Designing a nanobody against FliJ

The target, flagellar FliJ protein from Enterobacteriaceae: MQSKRLVRFYDEHCSRTITQIADCENTLNVLNEKLQDICQQSSELQQQLILLWQDHVGATLTQKDLYLLRRKEALILSYYEELQLQAQETKLFIEESIETRNQLYKLRLHYGKKKNKWEWMSERDRKSRIRKDIHKDGQAAEECVTWINQ

The starting nanobody, numbered sequentially along its chain: QVQLQESGGGLVQAGGSLRLSCAASGRTSSIRIIGWFRQAPGKEREFVAAISLSIGFTKYVDSVKGRFTISRDNSKNTVYLEMNSLKPEDTAVYYCGALERPLSLPQGPDDYDYWGQGTQVTVSS

The two are predicted to dock like this:
């Protein structure tokens, strides 16, 4: 009876840990998609920078034209820098989530081993009771035969 | 520099709700993360919830998960803490903190650079 309660206890904790791992996996999927989106936006801004100056190759530019181009370039670069900060933050969230998942994997293994231990002990105890019952029945039959011949 | 002002505290009965506000002023464009902490008398300031202002991810302490919601309104430079199903153990002075570094929502108060003055939340039985 004690072994059966422990099997149920560890089975429930193992199942809860499996759910927690699934939640971690969903979080990692969202974070990786966000990182991929950030990388794509960064690439698009790099292309805008190339096109900004490429459109004026060989052109004569006034001082006002250069000022406006430099202002636009500075704006694109500031957006690019913000995306790099967001990528850094997202990577930190990913690292934290991976560590959490790793800890949950270890915990699931721990609960699984404990469940298996108590399942084994529960079955051992059942077999021991069955052997005692068989031996007691056989012993009673032998004792009965012995004194009847008296 | 950055200034933070909490508001919305008060007295409420158990099971009730409050919404706290953390309004930021000054050089607000440098803030990456705002977190809520609380401090009961004789206890250390403990983490409640945090939000990334740039990417919107949130983190909560287990004891408030499902009851409290942190959100942001970047147009008003304000972060909110919606507190539902309040319990007497939620009674504390609530502080908002801000930090300028790109971190993964730290739960330690030492990681935060700026603090508000706090707002009292009292939950009666």
């Amino acid at each position: 009876m004690q072994s059966k309660r422990l099997v149920r206890f560890y089975d429930e904790h193992c199942s809860r840990t499996i759910t927690q791992i699934a939640d971690c996996e969903n979080t990692l999927n969202v974070l990786n998609e966000k990182l991929q989106d950030i990388c794509q936006q960064s690439s698009e801004l790099q292309q805008q920078l190339i096109l900004l100056w490429q459109d004026h190759v060989g052109a004569t530019l006034t001082q006002k034209d250069l000022y406006l181009l430099r202002r636009k370039e500075a704006l694109i670069l500031s957006y690019y820098e913000e995306l790099q900060l967001q990528a850094q933050e997202t990577k930190l969230f990913i690292e934290e989530s991976i560590e959490t998942r790793n800890q949950l994997y270890k915990l699931r293994l721990h609960y699984g081993k404990k469940k298996n231990k108590w399942e084994w002990m529960s079955e051992r105890d059942r077999k021991s009771r069955i052997r005692k019952d068989i031996h007691k029945d056989g012993q009673a039959a032998e004792e009965c035969v012995t004194w009847i011949n008296q | 520099q950055v200034q933070l002002q909490e508001s919305g505290g008060g007295l409420v009965q158990a099971g009730g709700s409050l919404r706290l506000s953390c309004a930021a002023s000054g050089r607000t464009s440098s803030i990456r993360i705002i977190g809520w902490f609380r401090q009961a008398p004789g206890k250390e300031r403990e983490f409640v919830a945090a939000i990334s202002l740039s990417i919107g991810f949130t983190k909560y302490v287990d004891s408030v998960k499902g009851r409290f919601t942190i959100s942001r309104d970047n147009s008003k430079n304000t972060v909110y803490l919606e507190m539902n199903s309040l319990k007497p153990e939620d009674t504390a002075v609530y502080y908002c903190g801000a930090l300028e570094r790109p971190l993964s929502l730290p739960q330690g108060p030492d990681d935060y650079d700026y603090w508000g003055q706090g707002t009292q939340v009292t939950v009666s039985s």

All structures and outcomes below come from computation, and no affinity was measured.

Variant 1. Predicted binding after R32Y was far worse than that of the baseline, the starting design. In CDR1, R32 had formed salt bridges with the target's E82 and E89 and rested against its L85. With tyrosine, no reliable pose emerged, probably because a neutral ring cannot balance those carboxylates.

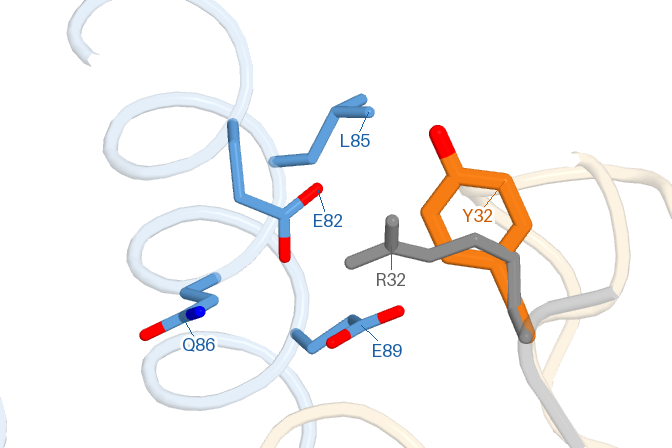
R32Y on the earlier pose near target E82, L85 and E89, with the old side chain gray, the new one orange and target residues blue. Only one of the repeated predictions is pictured each time, with dashes for its possible hydrogen bonds; a bond that most other predictions lack is treated as absent in the text.

Variant 2. S104R left the nanobody a stronger predicted binder and became the baseline. This CDR3 serine had lain against target L92 and F93, whereas arginine only grazed L92. Elsewhere, binder R32, S52 and I55 gained contacts with target E89, while P102 lost Q88 and E89. The benefit may have come from this resettling, since the arginine itself touched so little.

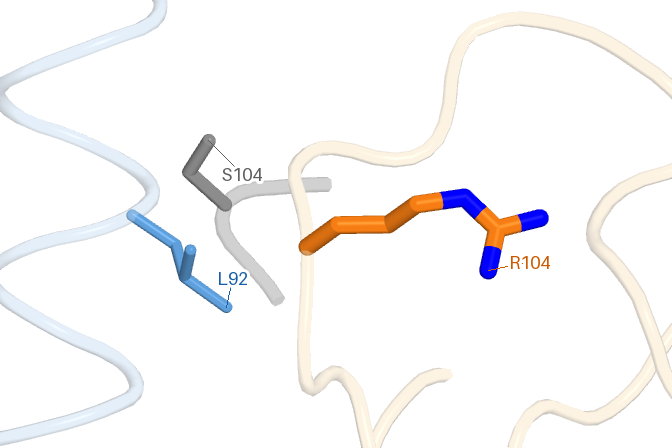
S104R near target L92, with the old binder laid onto the new pose.

Variant 3. Swapped into the baseline, L105M boosted modelled binding and was carried forward. The CDR3 leucine had contacted only target E96; methionine kept that contact and also reached L92 and F93. Its longer, flexible side chain plausibly fitted this hydrophobic patch better.

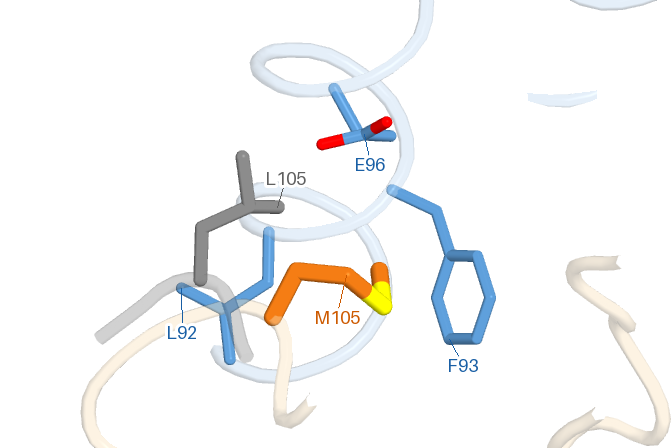
L105M beside target L92, F93 and E96.

Variant 4. Introduced together, S52A+L103K+G108P gave a predicted affinity that was essentially conserved, so the baseline stayed. In CDR2, A52 kept the serine's contact with target F93 but lost its hydrogen bond to E89, and binder S54 switched its own bond from E89 to E82. In CDR3, position 103 still just brushed target L92, and 108 had no lasting contact before or after.

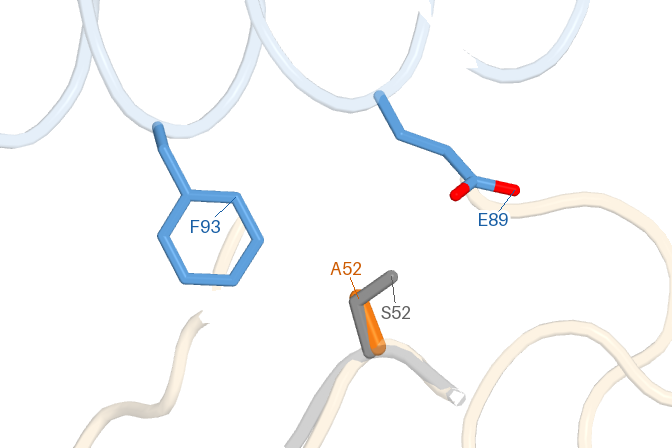
S52A beside target E89 and F93.

Variant 5. Following I55S, the nanobody was expected to bind far more weakly, and the mutation was discarded. I55, in CDR2, had nestled among target K34, Q86, E89, T90 and F93, and without it no dependable complex was found. Even polar residues offer carbon surfaces for packing, which a small serine presumably could not cover.

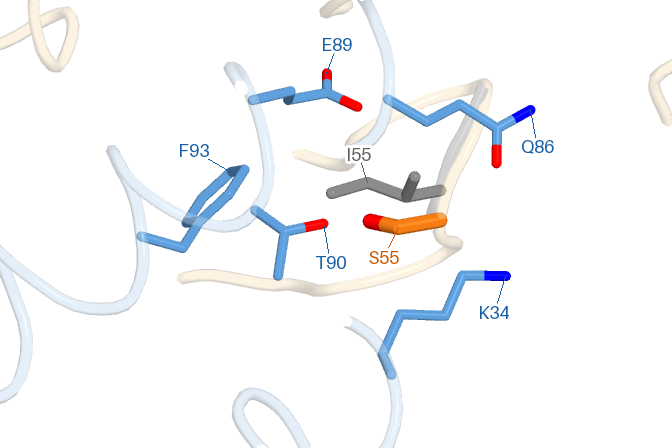
I55S among target K34, Q86, E89, T90 and F93.

Variant 6. S54L+T58H+P102L: a much worse predicted binder, with an uncertain pose, and not kept. In CDR2, S54 had touched target Q86 and hydrogen-bonded to E89, while T58 skimmed F93. In CDR3, P102 had leaned on target L92. Losing a hydroxyl or a loop-stiffening proline could have mattered, but the mutations were not tested separately.

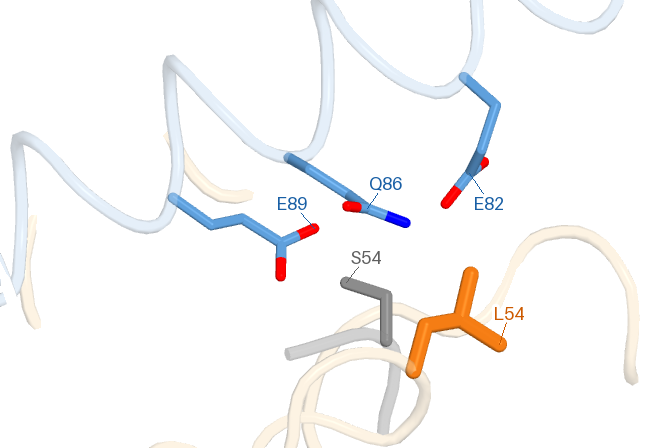
S54L on the earlier pose, near target E82, Q86 and E89.

Variant 7. Modelled binding after R32D+S52R+F57L was far below that of the baseline, which stood. No trustworthy pose remained. Aspartate put a negative charge where R32 had paired with target E82 and E89, and arginine added bulk where S52 had met E89 and F93. Leucine replaced a CDR2 ring that had covered target V30, L31, K34 and F93. Charge repulsion was a likely contributor, though not isolated.

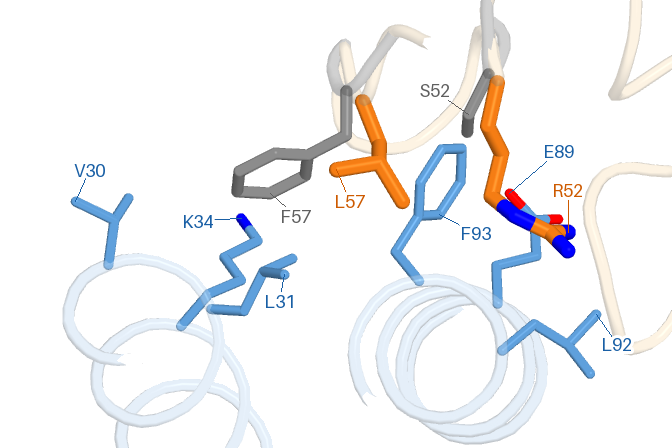
F57L and S52R on the earlier pose, near target V30, L31, K34, E89 and F93.

Variant 8. K59H left the nanobody a far weaker binder in the prediction and was dropped. K59, in CDR2, had lain along target E96 and formed a salt bridge with it. Histidine is shorter and mostly uncharged at neutral pH, which may explain why this variant could not be placed with confidence.

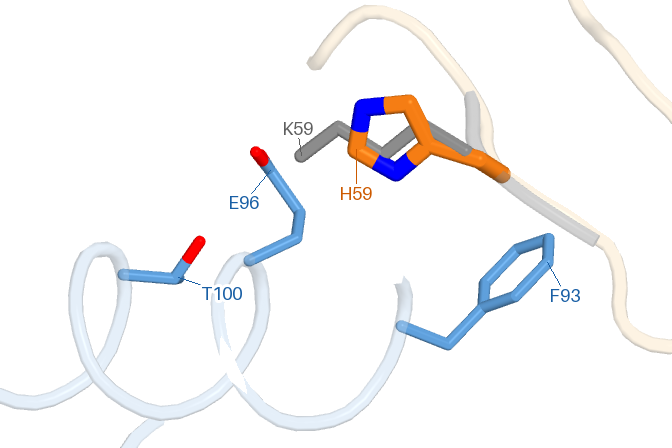
K59H on the earlier pose, near target F93, E96 and T100.

Variant 9. Swapped into the baseline, F57Y impaired predicted binding and was not retained. Tyrosine kept target L31 and F93 and reached T27, but lost V30 and K34. Binder S52 and I55 also let go of target E89. The added hydroxyl may have nudged the ring out of its largely hydrophobic seat, disturbing the rest of CDR2.

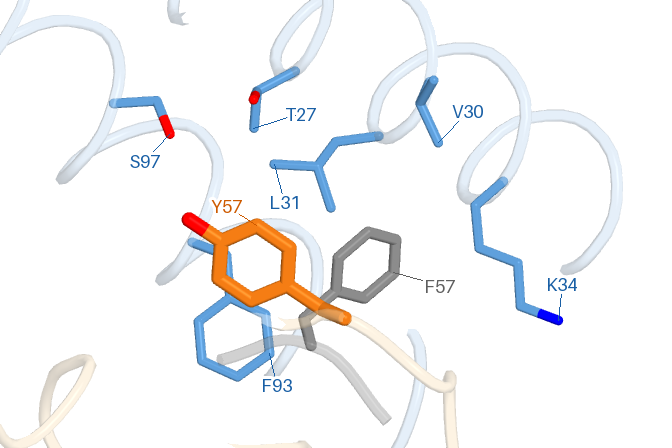
F57Y among target T27, V30, L31, K34 and F93.

Variant 10. Introduced together, R32K+I55V+F57Y gave a computed affinity that was severely compromised, and the baseline remained. There was no credible pose to inspect. Lysine kept the charge facing target E82 and E89 but lacked arginine's forked tip, and valine shortened the side chain packed between target K34 and F93. F57Y had already been unfavorable alone; the larger loss here suggested a further cost from one or both of these conservative mutations.

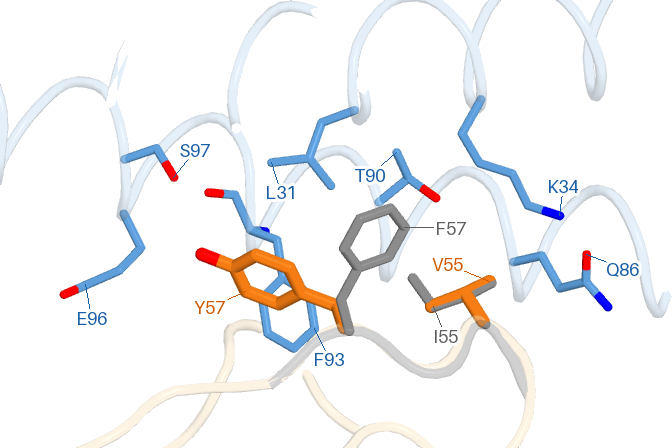
I55V and F57Y on the earlier pose, near target L31, K34, Q86, T90 and F93.

Variant 11. Following F57I, the nanobody was predicted to bind more weakly, so phenylalanine stayed. Isoleucine held on to target L31 and F93 but, like tyrosine, missed V30 and K34. Hydrophobicity alone seemed insufficient: the site apparently suited a broad, flat ring with no polar group.

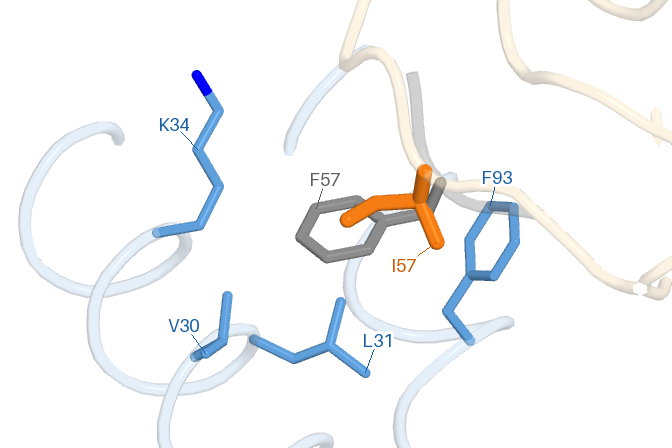
F57I beside target V30, L31, K34 and F93.

Variant 12. R104L: a far worse binder by prediction, and set aside. Leucine sat against target L92 and E96, where arginine had hardly met L92. However, binder R32 lost its packing against target E89, S52 its hydrogen bond to E89, and M105 its contact with E96. Closer local contact thus came with losses elsewhere, although these did not clearly explain so large a drop.

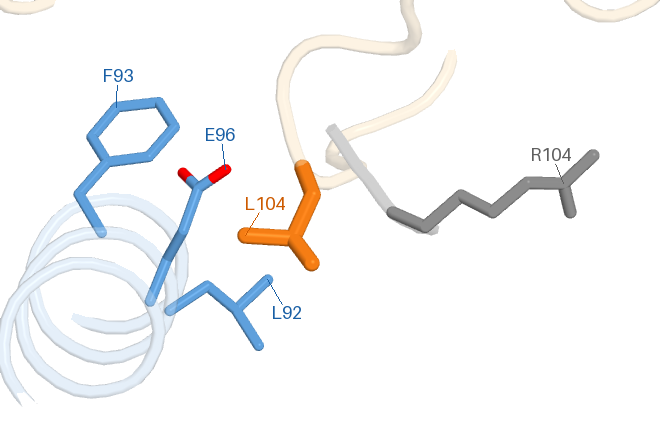
R104L near target L92, F93 and E96, with the old binder laid onto the new pose.

Variant 13. Predicted binding after S54Y+F57L+P102G was much worse than that of the baseline, which was kept. The pose could not be resolved. A bulky ring replaced the serine bonded to target E89, leucine replaced the ring spanning V30, L31, K34 and F93, and flexible glycine replaced the proline against L92. Any of these could have contributed.

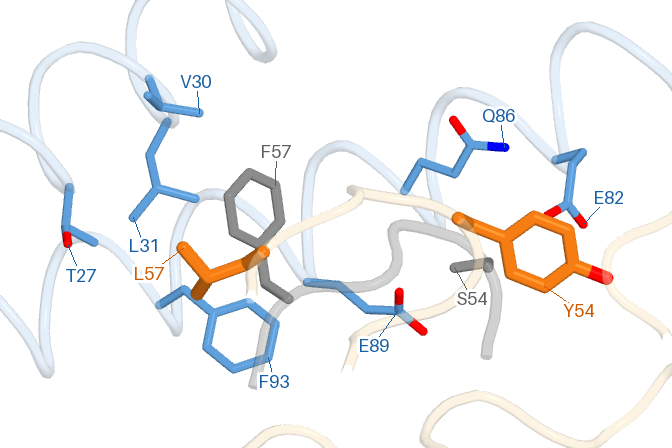
F57L and S54Y near target V30, L31, E82, Q86, E89 and F93.

Variant 14. S52A+L103K+Q107P left the nanobody a stronger predicted binder and became the baseline. A52 retained target F93 without the hydrogen bond to E89, and K103 stayed at the fringe of L92. Binder S54 traded its bond to target E89 for bonds to E82 and Q86. In CDR3, P107 gave up glutamine's hydrogen bond to target E96, and M105 also lost E96. Variant 4 differed only in having its new proline at 108, so a proline at 107 may have shaped the loop more favorably, at least alongside S52A+L103K.

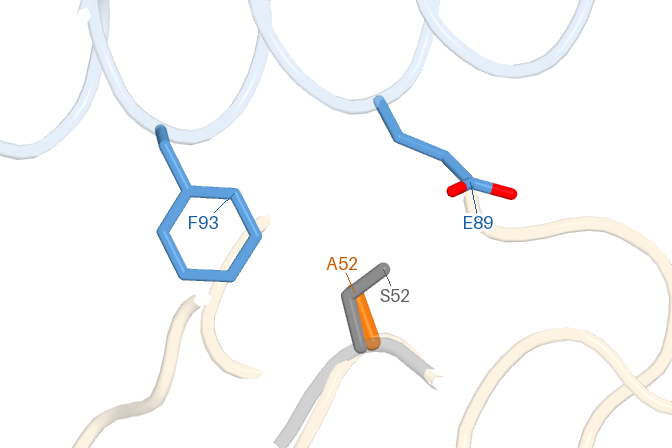
S52A next to target E89 and F93.

Variant 15. Swapped into the baseline, R32S+S54D+R104F greatly impaired modelled binding and was rejected. The nanobody adopted a different pose. S32 lacked the salt bridges to target E82 and E89, making a backbone hydrogen bond to Y79 instead. D54 left target E82 and Q86 for L75, and F104 moved from the edge of L92 to K34, D37, I38, Q41, L83 and Q86. Removing a positive charge and adding a negative one beside the acidic patch plausibly disfavored the earlier pose.

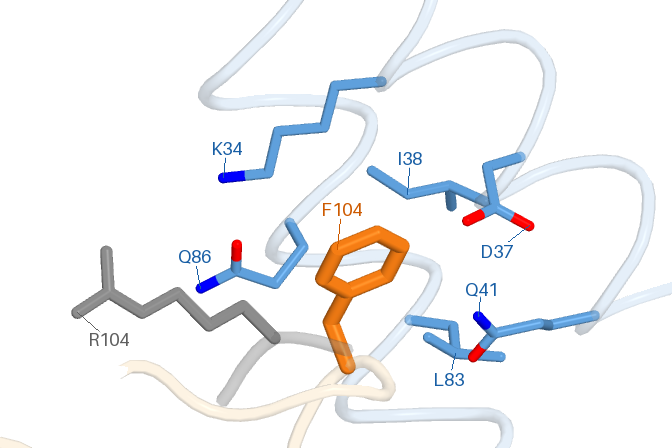
R104F among target K34, D37, I38, Q41, L83 and Q86, with the old binder laid onto the new pose.

The best design was variant 14, carrying S52A+L103K+S104R+L105M+Q107P. It had a confidently modelled interface and was predicted to bind far better than the starting nanobody.

Its sequence: QVQLQESGGGLVQAGGSLRLSCAASGRTSSIRIIGWFRQAPGKEREFVAAIALSIGFTKYVDSVKGRFTISRDNSKNTVYLEMNSLKPEDTAVYYCGALERPKRMPPGPDDYDYWGQGTQVTVSS

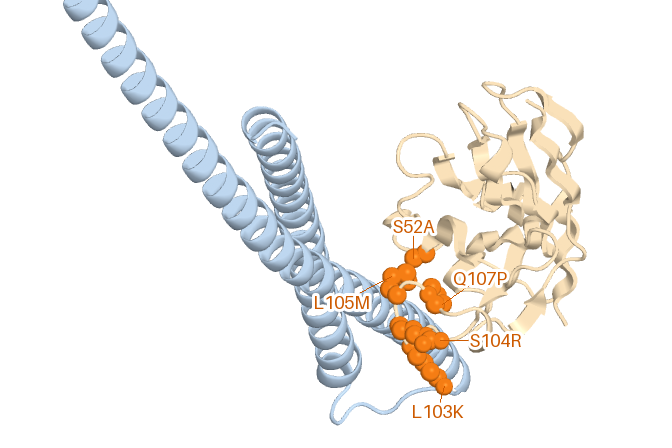
The final complex, with the target pale blue, the binder pale orange and side chains that differ from the start as orange spheres.

Against this helical surface of FliJ, the predictions favored a hydrophobic center flanked by positive charges. Binder R32 paired with target E82 and E89, and K59 with E96. Between them, binder I55 packed among target K34, Q86, E89, T90 and F93, while F57 covered V30, L31, K34 and F93. Methionine at 105 suited target L92 and F93, supported by P102 against L92 and a small residue at 52 against F93. Serine at 54 supplied hydrogen bonds to target E82 and Q86. Arginine was preferred at 104 despite little contact, and P107 was favored in combination with A52 and K103.

The predictions argued against removing the positive charge at binder 32 or 59, putting a small polar residue at 55, replacing the ring at 57 or adding a hydroxyl to it, and placing leucine at 104. Bulky or acidic residues at 54 also appeared only in poor variants, though always alongside other mutations.